# Nanobody variants against a Mycobacteroides abscessus toprim protein

The target was a toprim domain-containing protein from Mycobacteroides abscessus.

Target sequence: MTVAGDRPRLYNTLSLWKPVETVAITEGELDAIAAESCGTRAVGVPGATSWQRYFREPFLGYQTVYILADGDEAGIQFANTVASDLPNARIVPMPKGSDVNDFVLREGREALKDRLK

Starting nanobody, numbered sequentially rather than by an antibody scheme: EVQLVESGGGLVQPGGSLRLSCAASGFTFGVYAMSWVRQAPGKGLEWVATIRARPDITYYVDSVKGRFTISRDNAKKSLYLQMNSLRAEDTAVYYCARSMIIMYGGEDPVEIEHRGQGTLVTVSS

In silico complex, binder last:
């Protein structure tokens, strides 16, 4: 039972919070939107060459970070670069030649969810 | 373009040792997981070992644990396999491979993206 606005701040401390959430990283906003249409919280990051190591900080608190990699060389390099900075990341490659949006349009929303189980 | 060039194979007696090397070029070596795979005569490919981009995290097939050591030198863009206590069943062509540990259906298989031409290891009396 939850009473909005009345919760004491004590239950919000890090000592009481466990990181049980998952999040996906995609290359670009369109793929993040596609992943969210499948029920996966997602963050699009700017192009593969724009990733900086300090971008990892908001992701370190999640249980698992799925990197939804475009199925080309640039997408694979992006995924490996991010994974080298995120110990809690798992790479989920798209089929060759597909991005996340293409995959969801072709295979449906349940197919993406199944890859993330 | 991705290039992987293996070396260090040869003929060795059972119980002997060999050290394989792989020179990598054409990609950012330090961010990729790297693997050794092998193919015995008349057989399919067998995964041997994987090292993640961080050198302290290694994985081995059960048959080589305690005998083989995978390592890397990111500054030299090189991958290594130290093979000790060699047995006849270790006879194979050994391939260096750029790889990924992926999540697929709740499992973490090693996907082989590129491999070199291979180097032959023969363990025989």
């Amino acid at each position: 039972m939850t009473v909005a606005g009345d919760r004491p701040r004590l239950y919000n401390t890090l000592s009481l919070w466990k990181p049980v959430e998952t999040v996906a990283i995609t290359e670009g906003e369109l793929d993040a939107i596609a992943a969210e249409s499948c029920g996966t919280r997602a963050v699009g990051v700017p192009g593969a060459t724009s990733w900086q190591r300090y971008f990892r900080e908001p992701f370190l608190g999640y249980q698992t970070v799925y990197i939804l990699a475009d199925g080309d060389e640039a997408g694979i390099q992006f995924a490996n670069t991010v994974a080298s900075d995120l110990p809690n990341a798992r790479i989920v490659p798209m089929p060759k030649g597909s991005d996340v949006n293409d995959f969801v349009l072709r295979e449906g929303r349940e197919a993406l969810k199944d890859r993330l189980k | 373009e991705v290039q992987l060039v293996e070396s260090g194979g040869g003929l060795v007696q059972p119980g002997g040792s060999l050290r394989l090397s792989c020179a990598a070029s054409g990609f950012t070596f330090g961010v990729y997981a790297m693997s050794w795979v092998r193919q015995a005569p008349g057989k399919g490919l067998e995964w041997v070992a994987t090292i993640r981009a961080r050198p302290d995290i290694t994985y081995y097939v059960d048959s080589v644990k305690g005998r083989f050591t995978i390592s890397r030198d990111n500054a030299k863009k090189s991958l290594y396999l130290q093979m000790n206590s060699l047995r006849a069943e270790d006879t194979a062509v050994y391939y260096c491979a750029r790889s990924m540990i992926i999540m697929y259906g709740g499992e973490d298989p090693v996907e082989i993206e590129h491999r070199g031409q291979g180097t032959l290891v023969t363990v025989s009396s």

Every structure and binding outcome here came from computation, not from experiment.

## 1. G105W and G106D

With G105W and G106D together in the binder's CDR3 loop, computed binding went down. Both glycines had only grazed target K117, and the variant could not be placed on the target with confidence. Glycine allows backbone shapes that other residues resist, so the loop may have needed that freedom, though neither swap was tested alone. The starting design remained the running best.

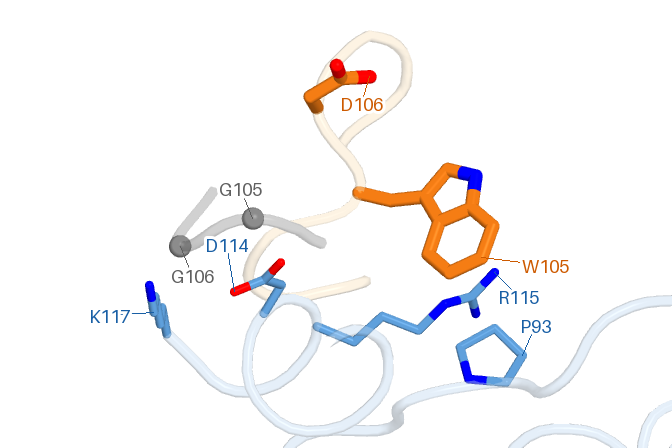
G105W and G106D laid onto the earlier pose, with old side chains in gray, new ones in orange and target P93, D114, R115 and K117 in blue. Here and below, any dashes link polar atoms that lie close in one sampled model; the discussion ignores those that don't recur across predictions.

## 2. V31H

The CDR1 swap V31H lowered computed binding and was dropped. Valine had rested against N80, T81 and S84 on a target helix, whereas the histidine design had no reliable bound arrangement. A polar imidazole ring may have suited that surface less well, but there were no new contacts to check this against.

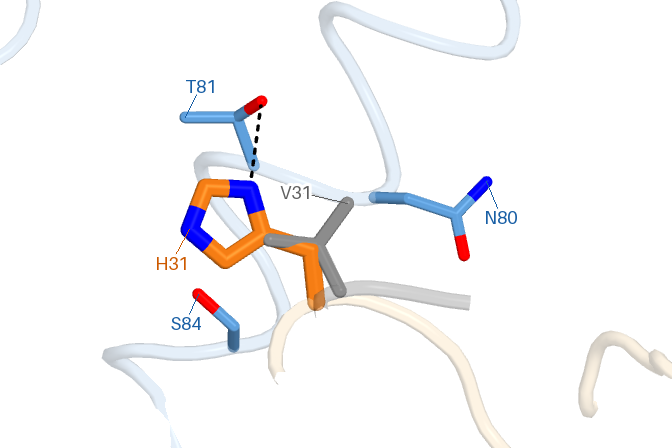
V31H beside target N80, T81 and S84.

## 3. R98P

R98P, at the base of CDR3, sent computed binding far down. The arginine had formed a salt bridge with target E73, and no trustworthy pose emerged for the variant. Proline removes the positive charge and also restricts the backbone, so the design may have suffered on both counts. The arginine stayed.

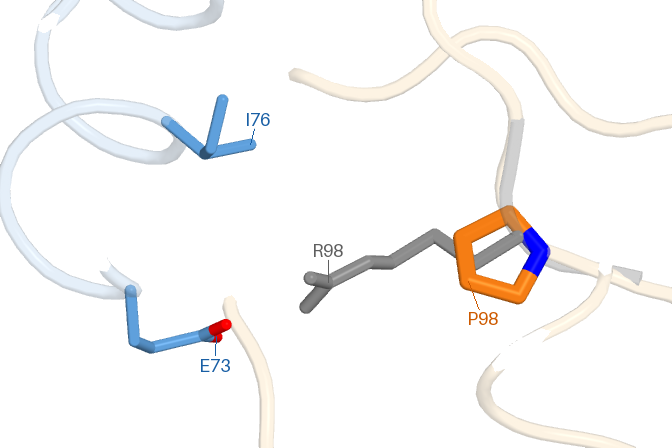
R98P laid onto the earlier pose, with target E73 and I76.

## 4. M103Y

When CDR3 received M103Y, computed binding went up sharply. Methionine had lain against target Y66, R90, L116 and K117, with its backbone hydrogen-bonded to that of I91 in a target strand. Tyrosine preserved all of this, reached target V92 and added a hydrogen bond to the backbone of K117.

A broad ring tipped with a hydroxyl can offer both packing and hydrogen bonding, which plausibly explained its advantage over methionine. This design became the running best.

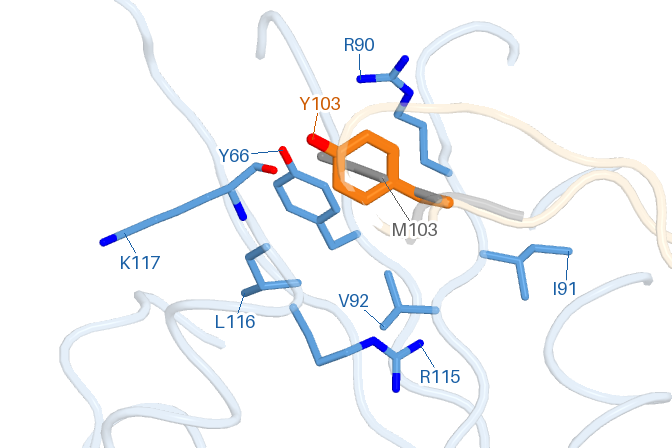
M103Y among target Y66, R90, I91, V92, R115, L116 and K117.

## 5. E113L

E113L, near the end of CDR3, raised computed binding. Glutamate had scarcely reached target I76, while leucine settled against it, probably a better match for that nonpolar side chain than a carboxylate. Elsewhere, binder Y32 gained packing and a hydrogen bond with target Q77, and binder M100 regained the contact with target N80 seen at the start. The running best now carried M103Y and E113L.

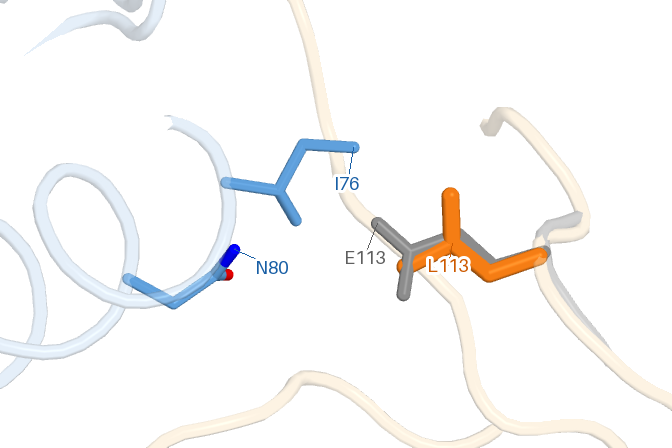
E113L near target I76 and N80.

## 6. Y32F and Y103R

Pairing Y32F in CDR1 with Y103R in CDR3 left computed binding about level. Lacking a hydroxyl, F32 lost the hydrogen bond to target Q77, but it still contacted Q77 and N80 and also reached I76. Binder R103 kept the backbone bond to target I91, yet packed only against R90, a residue of like charge.

The pose shifted, with binder T28 gaining a hydrogen bond to target Q77, binder M100 meeting target P93, and binder Y104 leaving target R115. The gains may have offset the losses, although the two swaps could not be judged separately. Neither was kept.

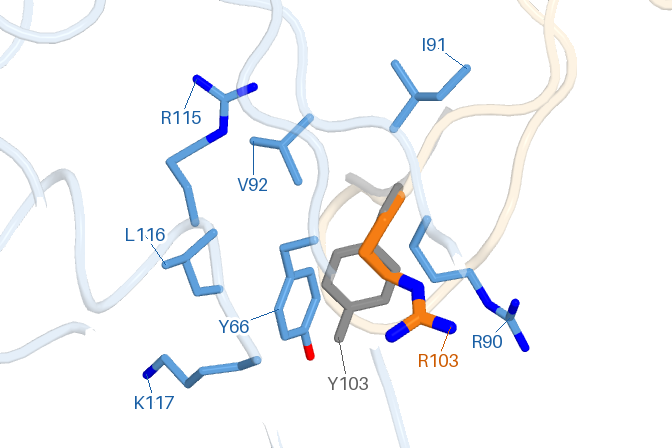
Y103R among target Y66, R90, I91, V92, R115, L116 and K117.

## 7. G30D

After G30D in CDR1, computed binding was essentially unchanged. Glycine had made no consistent contact, and aspartate merely brushed target S84. The position seemed too peripheral for the new charge to matter much, and the running best stood.

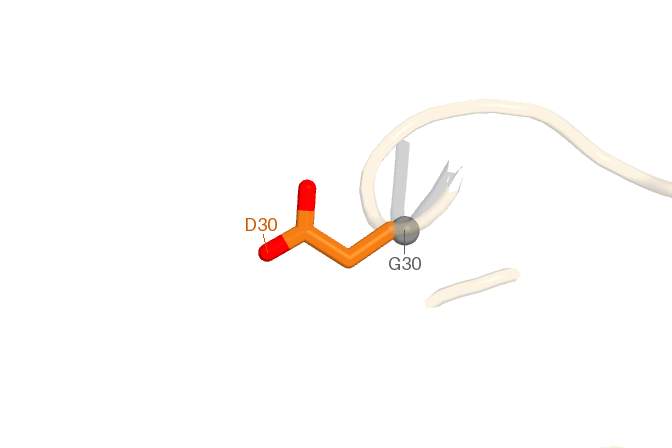
G30D, with no target residue close enough to be drawn.

## 8. S99R and L113I

The CDR3 swaps S99R and L113I brought a steep fall in computed binding and were discarded. Serine had only skimmed target N80 and leucine had leaned on target I76, but the new design gave no dependable pose. A long, charged arginine might have crowded the loop, or isoleucine's different branching might have spoiled the fit against I76. The pair left the cause unresolved.

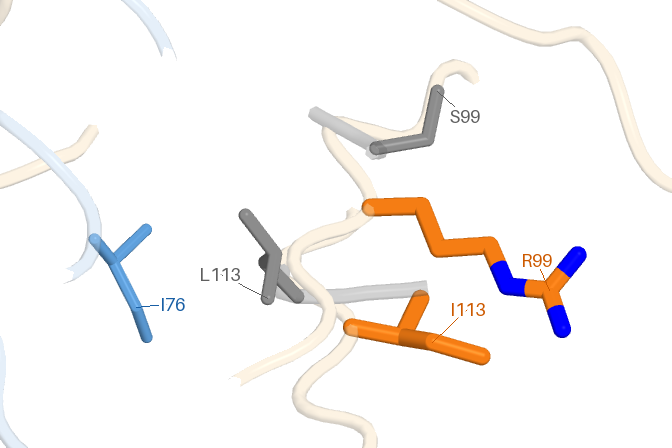
S99R and L113I laid onto the earlier pose, with target I76.

## 9. L113V

L113V in CDR3 took computed binding down. Where leucine had pressed against target I76, valine made no lasting contact. Valine is also nonpolar but is a carbon shorter, which suggested that the position needed reach as well as hydrophobicity. Leucine was retained.

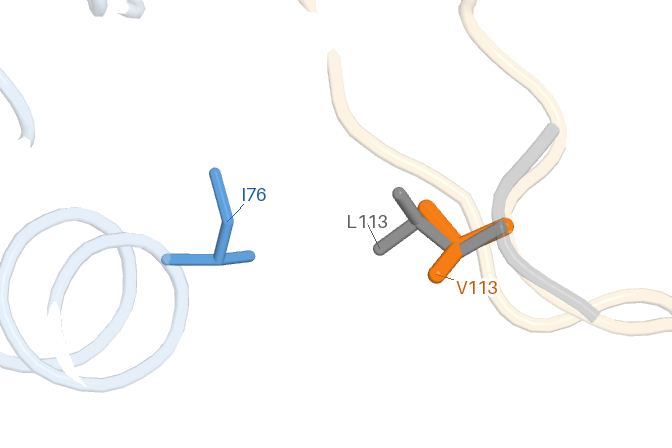
L113V beside target I76.

## 10. R98Y and G106E

With R98Y and G106E in CDR3, computed binding dropped a long way. The running best had a salt bridge from R98 to target E73 and a glancing contact from G106 to target K117, while this design's placement was uncertain. Both swaps made the binder more negative, and one removed a flexible glycine. Losing the salt bridge was a plausible contributor, but its share was unknown, and neither swap went forward.

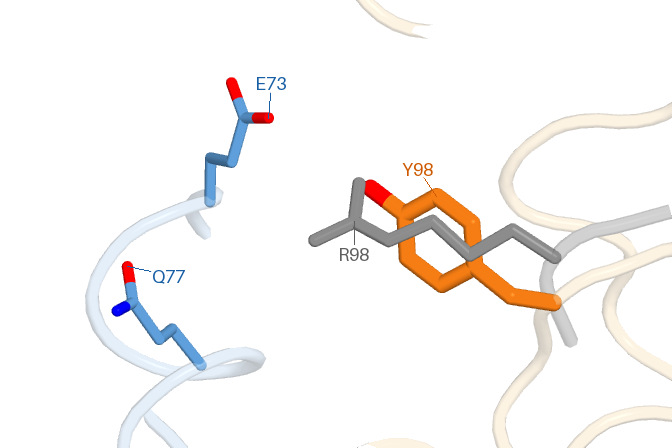
R98Y near target E73 and Q77.

## 11. R98N

R98N on its own reduced computed binding and was rejected. The short, neutral asparagine lost the salt bridge to target E73 and found no stable replacement, and the pose moved. Since this swap brought neither proline's rigidity nor a second change, it gave the clearest sign that arginine's charge and length mattered at the base of CDR3.

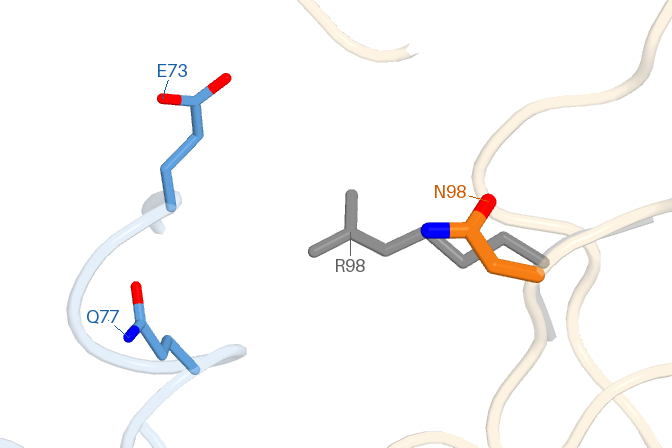
R98N near target E73 and Q77.

## 12. L113F

Putting L113F into CDR3 made computed binding go down. Phenylalanine lay against target I76 just as leucine had, so the contacts did not explain the loss. A flat, bulky ring may simply have fitted less comfortably, and the running best kept its leucine.

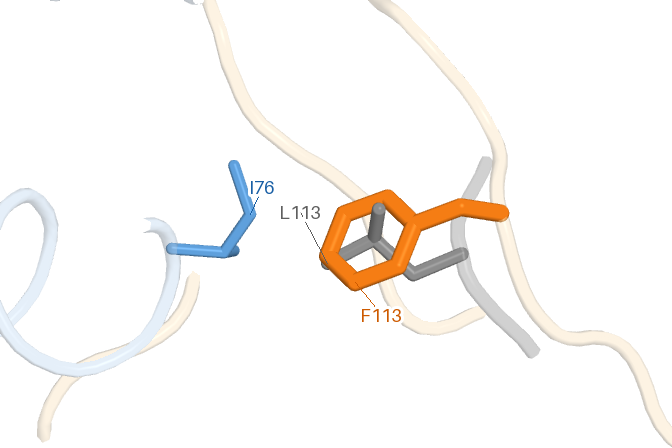
L113F beside target I76.

## 13. M100I

For the CDR3 swap M100I, computed binding fell. Methionine had spanned I76 and N80 on the target helix and I91 on the strand. Isoleucine held I76 and I91 but lost N80, and binder Y104 also came away from target R115. The longer, unbranched methionine was probably better able to bridge helix and strand, and it stayed.

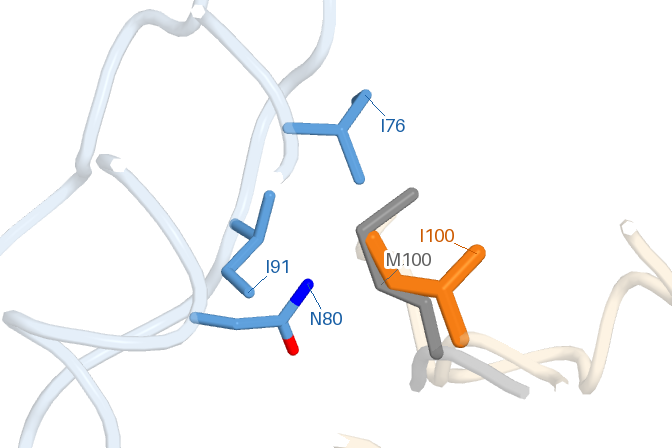
M100I among target I76, N80 and I91.

## 14. V31N and I102W

Combining V31N in CDR1 with I102W in CDR3 drove computed binding far down. N31 still met target N80 and S84 and formed a hydrogen bond to S84, but lost T81. W102 spread beyond isoleucine's partner, target P93, onto I76, I91 and V92.

Meanwhile, binder Y32 lost both its hydrogen bond and its packing with target Q77, and binder Y103 no longer packed against target K117. The new local contacts apparently came at the expense of established ones, though neither swap could be singled out. Both were dropped.

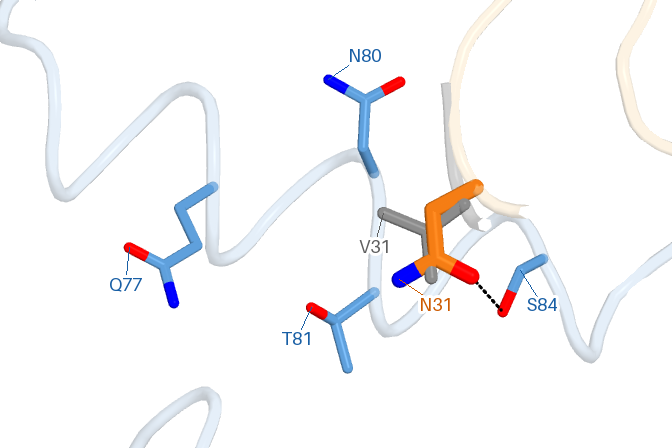
V31N beside target Q77, N80, T81 and S84.

## 15. G30D and P55F

Combining G30D in CDR1 with P55F in CDR2 pushed computed binding up. D30 again only brushed target S84. Proline had made no regular contact, but F55 lay across target S84, D85, L86 and P87, where the helix runs into a loop. Binder R52 gained hydrogen bonds to the backbones of target A83 and L86, and binder T28 gained one to target Q77.

Because G30D alone had made little difference to the same parent, P55F was the likelier cause, perhaps through the ring's broad surface or a CDR2 backbone freed from proline. Both swaps entered the running best.

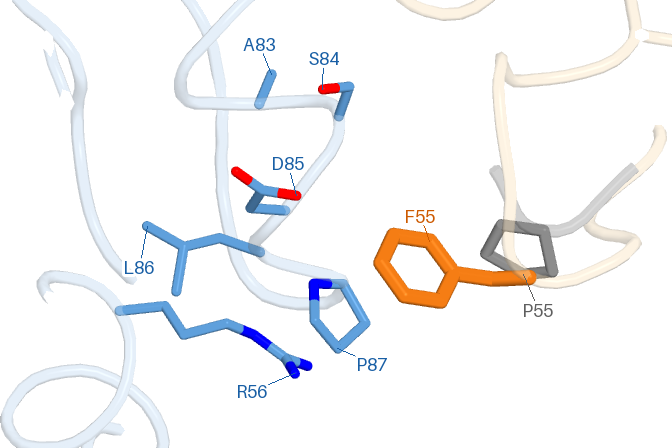
P55F near target R56, A83, S84, D85, L86 and P87.

## 16. Y104L

Y104L in CDR3 hardly moved computed binding. Tyrosine had rested on target R115, whereas leucine had no persistent partner. That contact therefore appeared to contribute little, and the swap was not adopted.

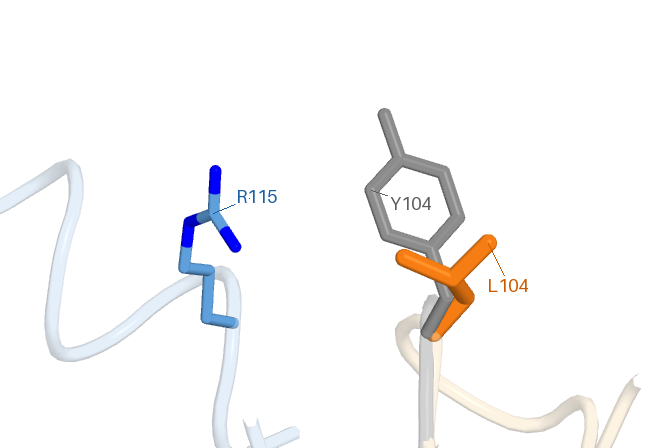
Y104L beside target R115.

## 17. V31Y

With V31Y in CDR1, computed binding held roughly steady. Of valine's target partners N80, T81 and S84, tyrosine kept only T81. Binder T28 and Y32 also lost their hydrogen bonds to target Q77, and Y32 its packing there. The contacts did not explain why these losses cost so little, and the running best kept valine.

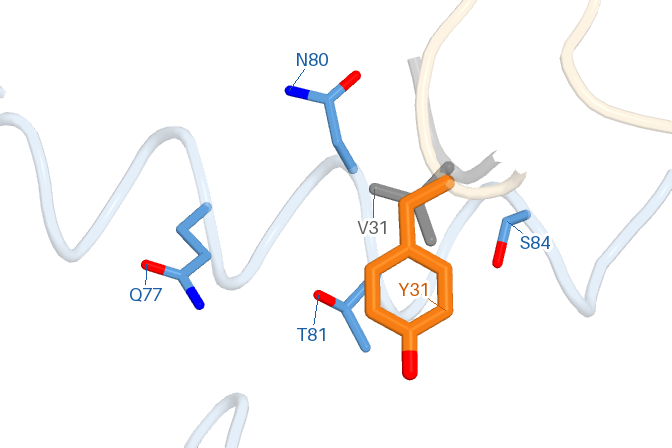
V31Y beside target Q77, N80, T81 and S84.

## The overall best and what the predictions favored

Design 15 was the overall best. It carried G30D, P55F, M103Y and E113L, with a confidently modelled interface and computed binding far above that of the start.

Final sequence: EVQLVESGGGLVQPGGSLRLSCAASGFTFDVYAMSWVRQAPGKGLEWVATIRARFDITYYVDSVKGRFTISRDNAKKSLYLQMNSLRAEDTAVYYCARSMIIYYGGEDPVEILHRGQGTLVTVSS

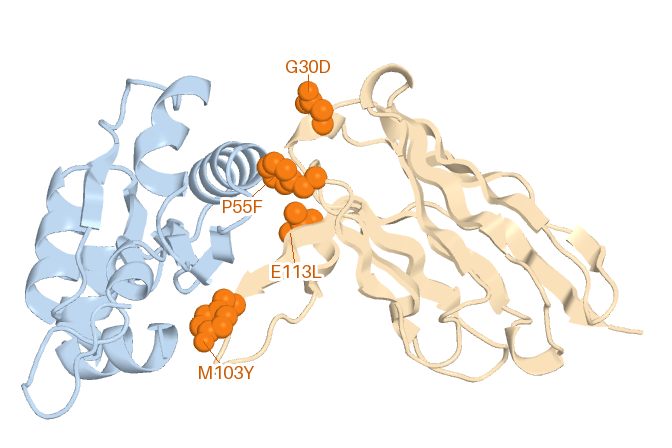
The whole final complex, with the target in pale blue, the binder in pale orange and side chains that differ from the start as orange spheres.

The predictions favored a binder whose CDR3 covered the target strand around I91 and the helix face around I76. Tyrosine at binder position 103 gave the largest gain, combining broad packing with hydrogen bonds to the target backbone, although arginine was tolerated there alongside Y32F. Position 100 favored flexible methionine over isoleucine. Position 113 favored leucine, apparently for being nonpolar and of the right size to meet target I76. Binder I102 against target P93, and a salt bridge from binder D108 to target R90, rounded out this surface.

Arginine was also preferred at binder position 98, where every design that replaced it lost computed binding. Its salt bridge to target E73 was the likely reason, though that bridge was not among the final design's contacts.

Along the rest of the helix, the predictions favored phenylalanine at binder position 55, near target S84 through P87. Beside it, binder R52 bonded to the target backbone, and binder R54 formed a salt bridge with target D85 despite lying near target R53. In CDR1, V31 and Y32 supplied packing, with tyrosine tolerated at 31 and histidine disfavored. Binder positions 30 and 104 were indifferent to the single swaps tried.

The predictions argued against removing R98, shortening or enlarging L113, and branching M100. More tentatively, since these swaps came in pairs, they argued against replacing the glycines at 105 and 106 or adding bulk at 99 or 102. Extra contacts at one residue did not guarantee higher computed binding, so each swap had to be judged across the whole interface.